Researcher: The target is a bacterial YkuD domain-containing protein: MSNWRFTTANKLIAPNGQPWSAKSGPYGKGRLPKGQYTIGSATTISSGNKNRSYRDPSGFAWWCPIAPDFNAKRDGLGIHPDGGVPGTLGCIGLTSVNTRSAYNALRNAIGQKLVVE

The starting binder is this nanobody: QVQLVETGGGLVQAGGSLRLSCVASGGTSSIDYMGWFRQAPGKERDFVAGIWLSAGVPYYQDSVKGRFTISRDNAKNTVYLQMNSLKPEDTAVYYCKAASSGPPPYSGFRYVWGRGTLVTVSS

The two are predicted to dock like this:
Amino acid sequence: MSNWRFTTANKLIAPNGQPWSAKSGPYGKGRLPKGQYTIGSATTISSGNKNRSYRDPSGFAWWCPIAPDFNAKRDGLGIHPDGGVPGTLGCIGLTSVNTRSAYNALRNAIGQKLVVE
Amino acid sequence: QVQLVETGGGLVQAGGSLRLSCVASGGTSSIDYMGWFRQAPGKERDFVAGIWLSAGVPYYQDSVKGRFTISRDNAKNTVYLQMNSLKPEDTAVYYCKAASSGPPPYSGFRYVWGRGTLVTVSS
């Protein structure tokens, strides 16, 4: 079984090859460190203006935590829509207008591995 | 502040078994996952196993999969590492880690380490 990947071209790629455009680290903490991570439980975030950092342009907001499988300097990391405002540092922020397909794939992915290249 | 106490380390013959425990105290409602790392002499601290506490979903370093089992007792804020078929290369200080992984703003807690427990596997 293939792992999830976050590539050097800043694509999140599911095991079945489905890609999403993303970015990591634009707001001061640097890119998510290379290494292996384990995917946690993806959850939706209630609607509202205070969830803007985790909301895609279609209005859908969610958070998927990831745990480093190595001795990392940071924790509190995740995958989420990029809301276009500073609010997350060093996470994987998906840049698609509608990110629901990524959420649906990730909510079935708890315990699966993610390789950050 | 979260504190972690590991127990269960010791000396064991190759092929034997040990069970480690890590008890969390202080502000434990913010912990999203716990895990075990180990540090062999002259080496960096390496990941061994972890568990997402709410879902009870474990994950493992490939080298221990099938031999080690991580489990949790959320009522006691405790995780366990059952180590079977131990090998001399498993010799290390084993450290417990607890972390919060919620979306920002955080509850003020990121991660903590325990003091470690020594496991020595003799040939």

Modeller: All structures and outcomes here are computed predictions, with no experimental confirmation.

Researcher: Numbering each chain sequentially, binder Tyr59 in CDR2 rests on target Thr38 and Ala67, while Gly102 in CDR3 grazes target Trp63. Are Tyr59 to Leu and Gly102 to Arg tolerated without loss of affinity?

Modeller: No, predicted affinity falls sharply, so the parent stays. Leu59 keeps only target Thr38, and Arg102 gains nothing. Binder Tyr33 and Phe37 also lose contacts. Leucine may cover this surface less well than a ring, though neither substitution is isolated.

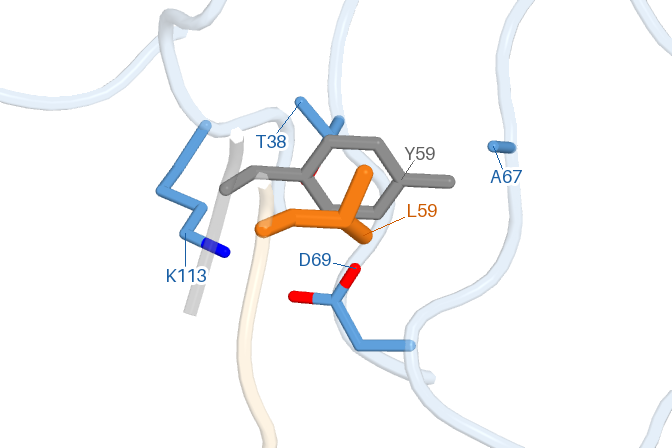
Tyr59 to Leu near target Thr38 and Ala67, with the old side chain gray, the new orange and target residues blue. In every panel, a dashed line is a polar contact in that particular model; a bond that most other predictions lack is treated as absent in the text.

Researcher: In CDR3, Ser101 touches target Trp63 and Pro65, and Tyr111 lies along target Lys73, Arg74 and Asp75. Are Ser101 to Thr and Tyr111 to Asn, with Tyr59 to Arg, expected to increase affinity?

Modeller: No, a decrease is expected. Thr101 preserves serine's contacts, but Asn111 hardly reaches target Asp75. Arg59 forms a salt bridge with target Asp69, yet leaves target Ala67 and approaches the target's positive Lys113. Lost packing and repulsion may outweigh the bridge.

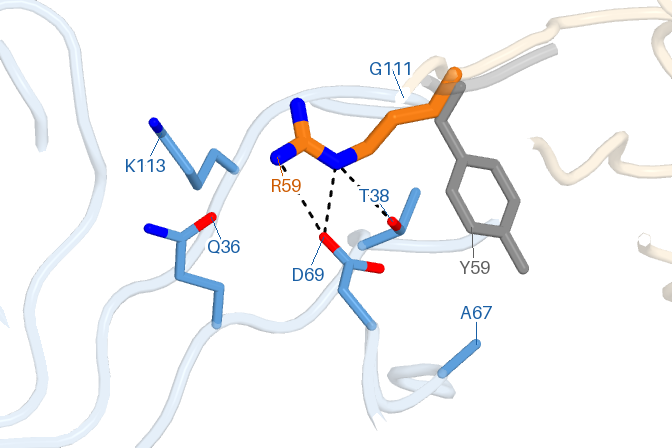
Tyr59 to Arg near target Thr38, Asp69 and Lys113.

Researcher: Binder Val57 in CDR2 touches target Ile110, and Pro104 in CDR3 sits against target Tyr54 and Trp63. With Val57 to Tyr and Pro104 to Phe, is binding tighter or looser?

Modeller: Neither; predicted binding is about the same, and the parent stays. Tyr57 adds target Gly111, while Phe104 only brushes target Asn51. The gain and loss may cancel.

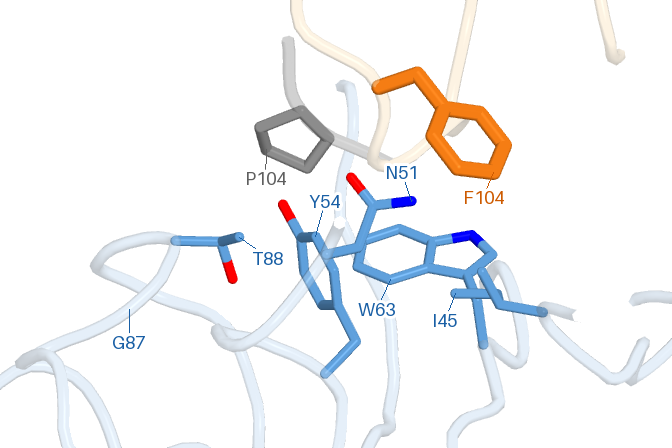
Pro104 to Phe near target Asn51, Tyr54 and Trp63.

Researcher: Binder Ala99 in CDR3 scarcely reaches target Asp75, which binder Tyr111 lies against. Do Ala99 to Val and Tyr111 to Ser make a better binder?

Modeller: Yes, in the prediction, and this becomes the parent. Both new residues press against target Asp75, and Ser111 hydrogen-bonds to it. Binder Arg45 gains a backbone hydrogen bond to target Asn71. A small hydroxyl side chain plausibly suits the carboxylate, though valine may contribute too.

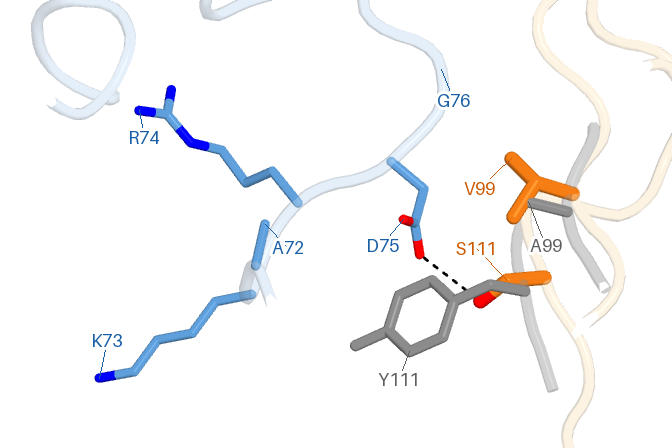
Tyr111 to Ser and Ala99 to Val near target Lys73, Arg74 and Asp75.

Researcher: Binder Val99 and Ser111 now hold target Asp75, while Ser101 skims target Pro65 and Gly76. Which way does binding move with Val99 to Phe, Ser101 to Gly and Ser111 to Ile?

Modeller: Steeply downward, as modelled. The binder shifts, Phe99 meets target Ala67, and Gly101's backbone bonds to target Trp63. Target Asp75 loses both the serine hydrogen bond and its salt bridge with binder Lys97, which probably hurts.

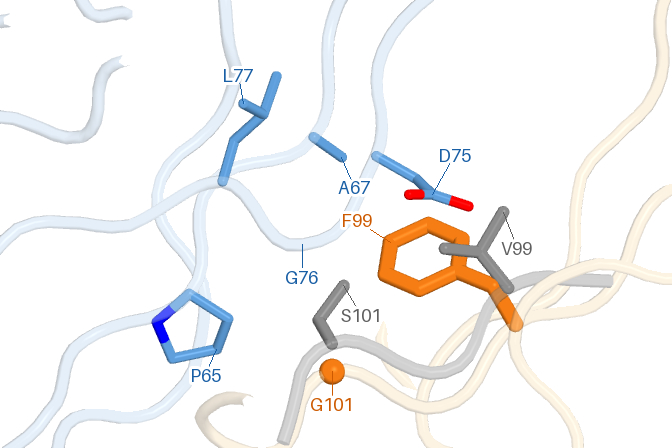
Ser101 to Gly and Val99 to Phe near target Pro65, Ala67 and Asp75.

Researcher: Binder Trp52 in CDR2 hydrogen-bonds to the target's Ile39 backbone and covers its Gly40 and Pro65 through Ala67. Binder Pro103 and Pro104 both touch target Tyr54. Are Trp52 to Ser, Pro103 to Asp and Pro104 to Gln tolerated?

Modeller: No, the prediction is far worse, with no reliable placement of the binder. Replacing a large ring and two rigid prolines with polar residues probably removes too much packing.

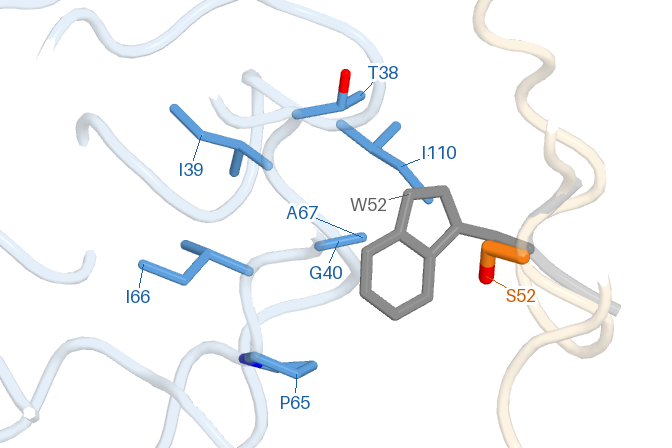
Trp52 to Ser, overlaid on the parent's pose, near target Ile39, Pro65 and Ala67.

Researcher: Binder Lys97 pairs with target Asp75, Ser101 skims target Pro65, and Pro103 nestles against target Ile45, Tyr54 and Trp63. Should Lys97 to Arg, Ser101 to Gly and Pro103 to Asn increase affinity?

Modeller: No, a large decrease is expected. The complex is too uncertain to read contacts from. Arginine keeps the charge, but its different shape or a more flexible CDR3 could be responsible.

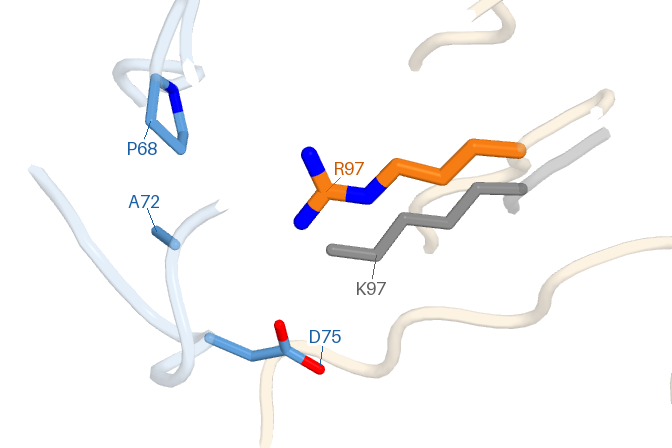
Lys97 to Arg near target Pro68, Ala72 and Asp75.

Researcher: Binder Tyr106 and Ser107 in CDR3 have no consistent target contact in this parent. Do Tyr106 to Phe and Ser107 to Thr tighten or loosen binding?

Modeller: Neither; the design is predicted to bind about as well, and is not kept. The new residues also lack lasting contacts, presumably why these conservative substitutions matter little.

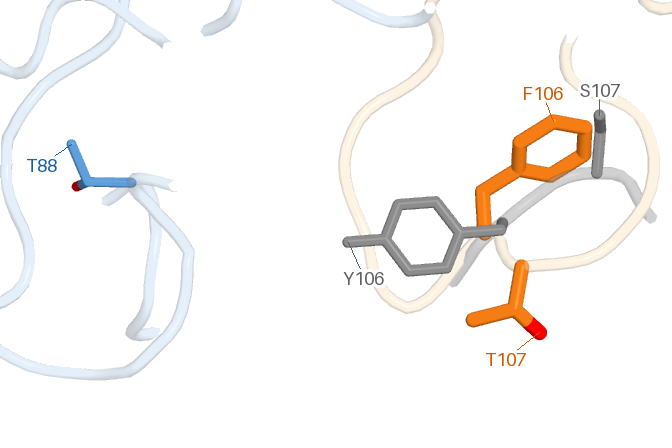
Tyr106 to Phe and Ser107 to Thr, with target Thr88.

Researcher: Binder Pro103 occupies the target's Ile45, Tyr54 and Trp63 patch, and binder Arg110 leans on target Asp75 and Gly76. Do Pro103 to Phe and Arg110 to Ser make a better binder?

Modeller: No, a worse one is predicted. Phe103 loses target Tyr54, although binder Pro105 moves onto it, and Ser110 only grazes target Asp75. Either the rearranged loop or the shorter side chain at 110 could explain it.

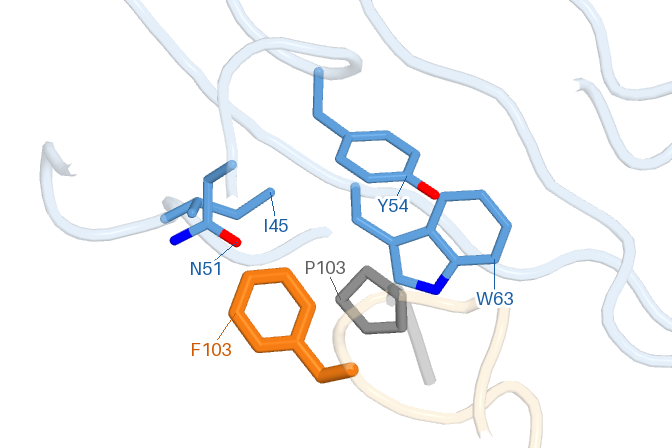
Pro103 to Phe near target Ile45, Tyr54 and Trp63.

Researcher: Binder Ser101 touches target Pro65 and Gly76 only lightly, while Pro103 fills its patch. Which way does binding go with Ser101 to Asn and Pro103 to Val?

Modeller: Downward, by prediction. Asn101 gains hydrogen bonds to target Trp63, Ile66 and Leu77, but Val103 retains only target Ile45. The added bonds apparently cannot make up for proline's fit against the aromatic rings.

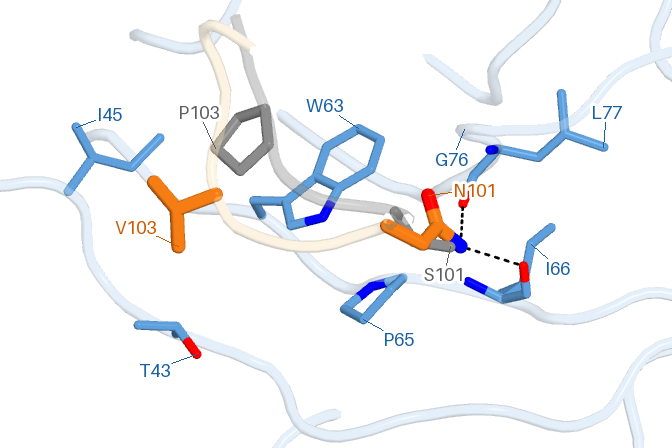
Ser101 to Asn and Pro103 to Val near target Ile45, Trp63 and Pro65.

Researcher: Binder Trp52 bonds to target Ile39, Gly102 grazes target Trp63, and Pro104 touches target Tyr54 and Thr88. Are Trp52 to Met, Gly102 to Ile and Pro104 to Val tolerated?

Modeller: No, much of the predicted affinity is lost. The binder moves, with Ile102 and Val104 now by target Lys50. Met52 touches target Thr38, Gly40 and Ala67, but lacks tryptophan's broad face and hydrogen-bonding ring NH, a likely part of the loss.

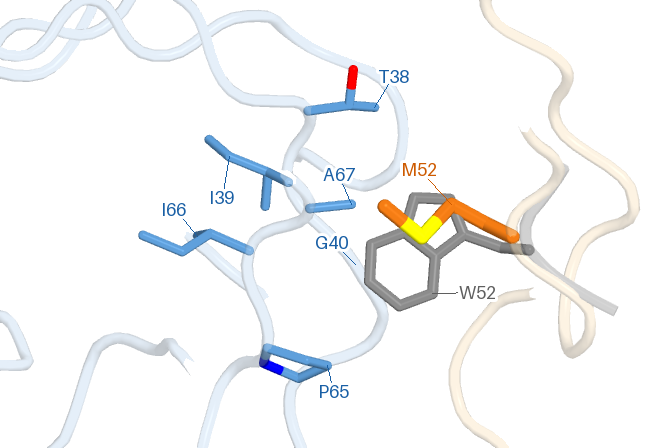
Trp52 to Met near target Ile39, Gly40 and Ala67.

Researcher: Binder Tyr33 in CDR1 rests on target Ala67, and Val99 and Ser111 on target Asp75. Are Tyr33 to His, Val99 to Ile and Ser111 to Ile expected to raise affinity?

Modeller: No, a large drop is expected. His33 keeps its contact, but Ile99 scarcely reaches target Asp75, and Ile111 lies against it without hydrogen bonding. Covering a carboxylate with hydrocarbon in place of a hydroxyl is probably costly.

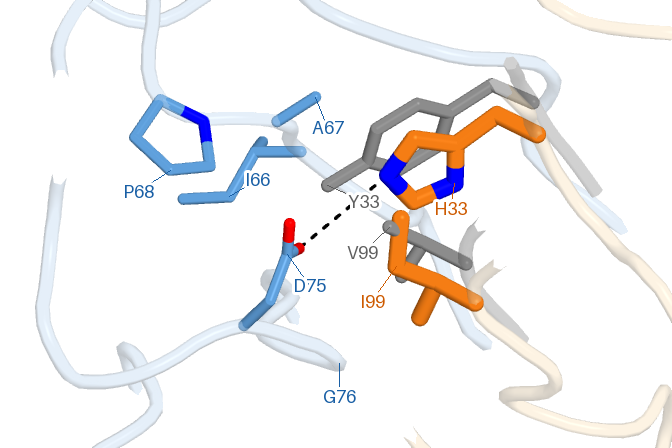
Tyr33 to His and Val99 to Ile near target Ala67 and Asp75.

Researcher: Binder Pro103 meets the target's aromatic patch, and Ser111 bonds to target Asp75. Is binding tighter or looser with Pro103 to Val and Ser111 to Asp?

Modeller: Far looser, as predicted, with no dependable bound structure. Asp111 would put a negative charge beside target Asp75, so repulsion may compound the loss of proline.

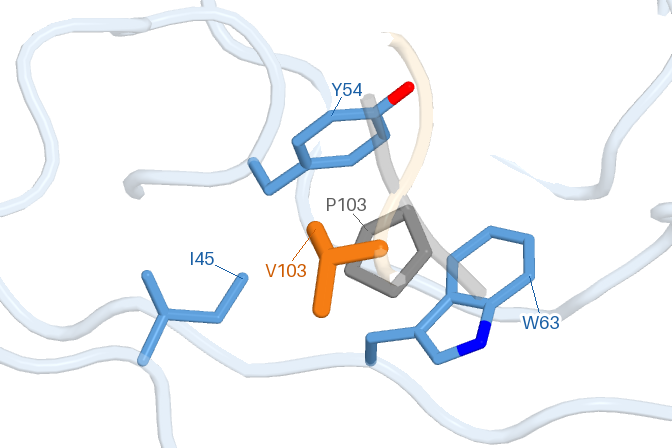
Pro103 to Val near target Ile45, Tyr54 and Trp63.

Researcher: Binder Gly102 only brushes target Trp63, while Ser111 has that hydrogen bond. Do Gly102 to Asn and Ser111 to Gly improve the binder?

Modeller: No, it is modelled as worse. Asn102 finds no stable partner, and Gly111 hardly touches target Asp75. This suggests serine offers more than small size: its hydroxyl seems to count.

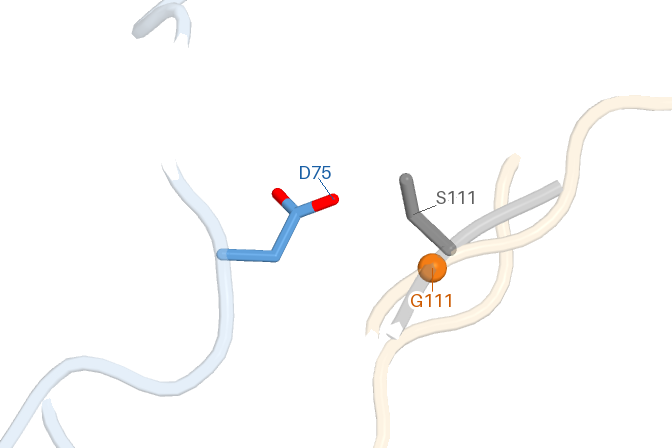
Ser111 to Gly beside target Asp75.

Researcher: Binder Tyr33 touches target Ala67, while Ser54 in CDR2 and Ser100 in CDR3 make no lasting contact. Which way does binding move with Tyr33 to Arg, Ser54 to Gly and Ser100 to Asn?

Modeller: Upward: predicted binding improves, and this becomes the parent. Arg33 still touches target Ala67, Gly54 and Asn100 remain unengaged, and binder Ser101 settles onto target Pro65. These small differences do not clearly explain the gain.

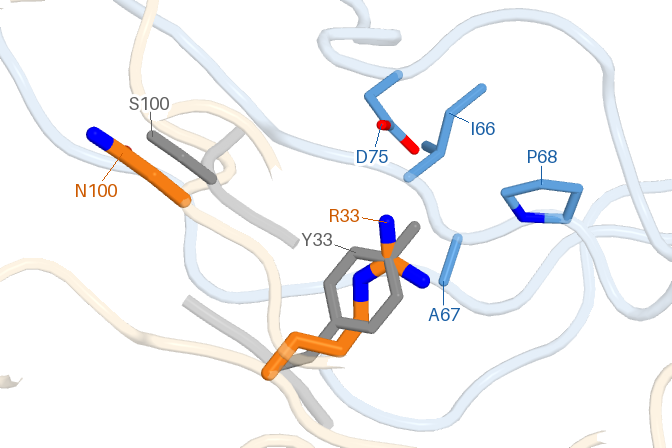
Tyr33 to Arg and Ser100 to Asn near target Ala67 and Asp75.

Researcher: Binder Arg33 touches target Ala67, Ser101's backbone bonds to target Trp63, and Pro103 meets target Tyr54 and Trp63. Are Arg33 to Lys, Ser101 to His and Pro103 to Leu tolerated?

Modeller: No, predicted affinity drops greatly. Lys33 keeps its contact and Leu103 even adds target Ile45, but His101 loses the backbone bond while touching target Pro65 and Gly76. Loop geometry may matter more than added contact.

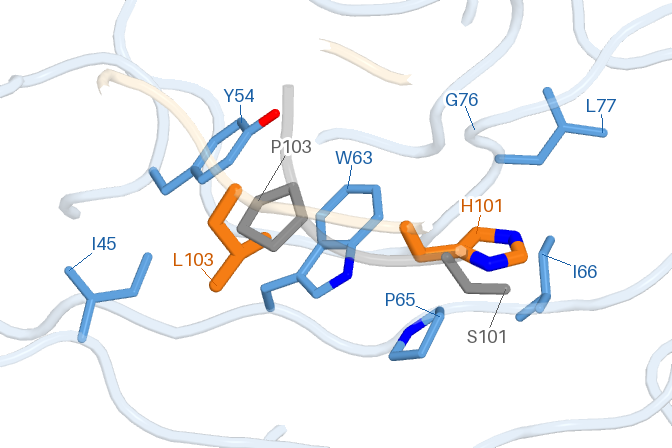
Pro103 to Leu and Ser101 to His near target Tyr54, Trp63 and Pro65.

Researcher: Binder Arg33 and Tyr59 share target Ala67, Tyr59 also covers target Thr38, and Gly102 grazes target Trp63. Should Arg33 to Lys, Tyr59 to Gly and Gly102 to Leu increase affinity?

Modeller: No, a large decrease is expected. Lys33 and Leu102 contact much as before, but Gly59 makes only glancing contacts, and binder Val57 slips from target Ile110 to Gly111. Losing the tyrosine ring is a plausible cause.

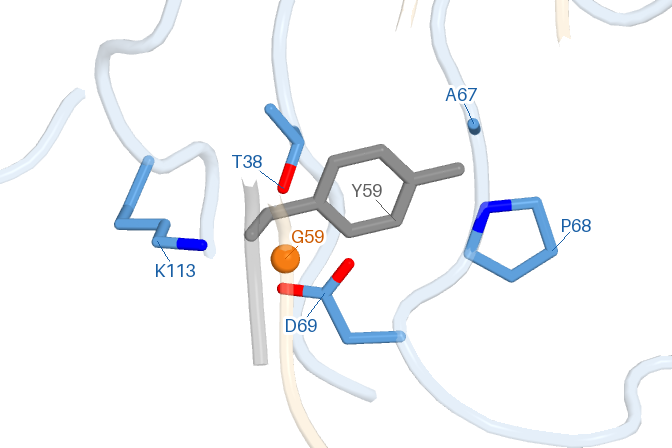
Tyr59 to Gly near target Thr38, Ala67 and Asp69.

Researcher: Binder Val57 touches target Ile110, while Lys97 and Ser111 are polar partners of target Asp75. With Val57 to Ser, Lys97 to Gln and Ser111 to Leu, is binding tighter or looser?

Modeller: Much looser, in the prediction. Ser57 makes little contact, Gln97 loses the salt bridge, and Leu111 offers only packing. Binder Arg110 now pairs with target Asp75 and binder Ala55 reaches target Ile110, apparently without making up the loss.

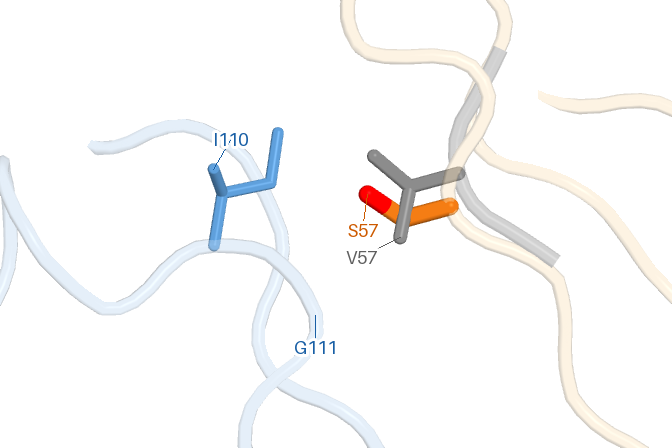
Val57 to Ser near target Ile110 and Gly111.

Researcher: Which design is best overall?

Modeller: The one combining Ala99 to Val and Tyr111 to Ser with Tyr33 to Arg, Ser54 to Gly and Ser100 to Asn. It is predicted to bind far better than the start, with a confidently modelled interface.

Its sequence is: QVQLVETGGGLVQAGGSLRLSCVASGGTSSIDRMGWFRQAPGKERDFVAGIWLGAGVPYYQDSVKGRFTISRDNAKNTVYLQMNSLKPEDTAVYYCKAVNSGPPPYSGFRSVWGRGTLVTVSS

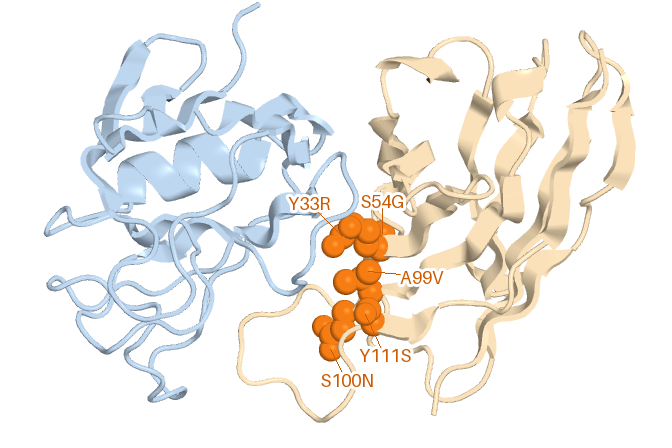
The final complex, with the target pale blue, the binder pale orange and side chains differing from the start as orange spheres.

Researcher: What does this target want from a binder?

Modeller: The substitutions come in groups, so individual roles are inferred. In CDR2, the predictions favor aromatic rings: Trp52 bonding to the target's Ile39 backbone and covering its Pro65 through Ala67, and Tyr59 over target Thr38 and Ala67. Around target Asp75, they favor the binder's positive Lys97, a small hydrogen-bond donor like Ser111, and compact Val99. Binder Pro103 suits target Tyr54 and Trp63, supported by Ser101's backbone bond. Binder Arg33, Gly54 and Asn100 are favored as a set.

There appears to be some latitude at binder positions 57, 104, 106 and 107. The predictions argue against removing the rings at 52 or 59, replacing Lys97 or Pro103, enlarging Gly102, or putting an aliphatic or acidic side chain at 111.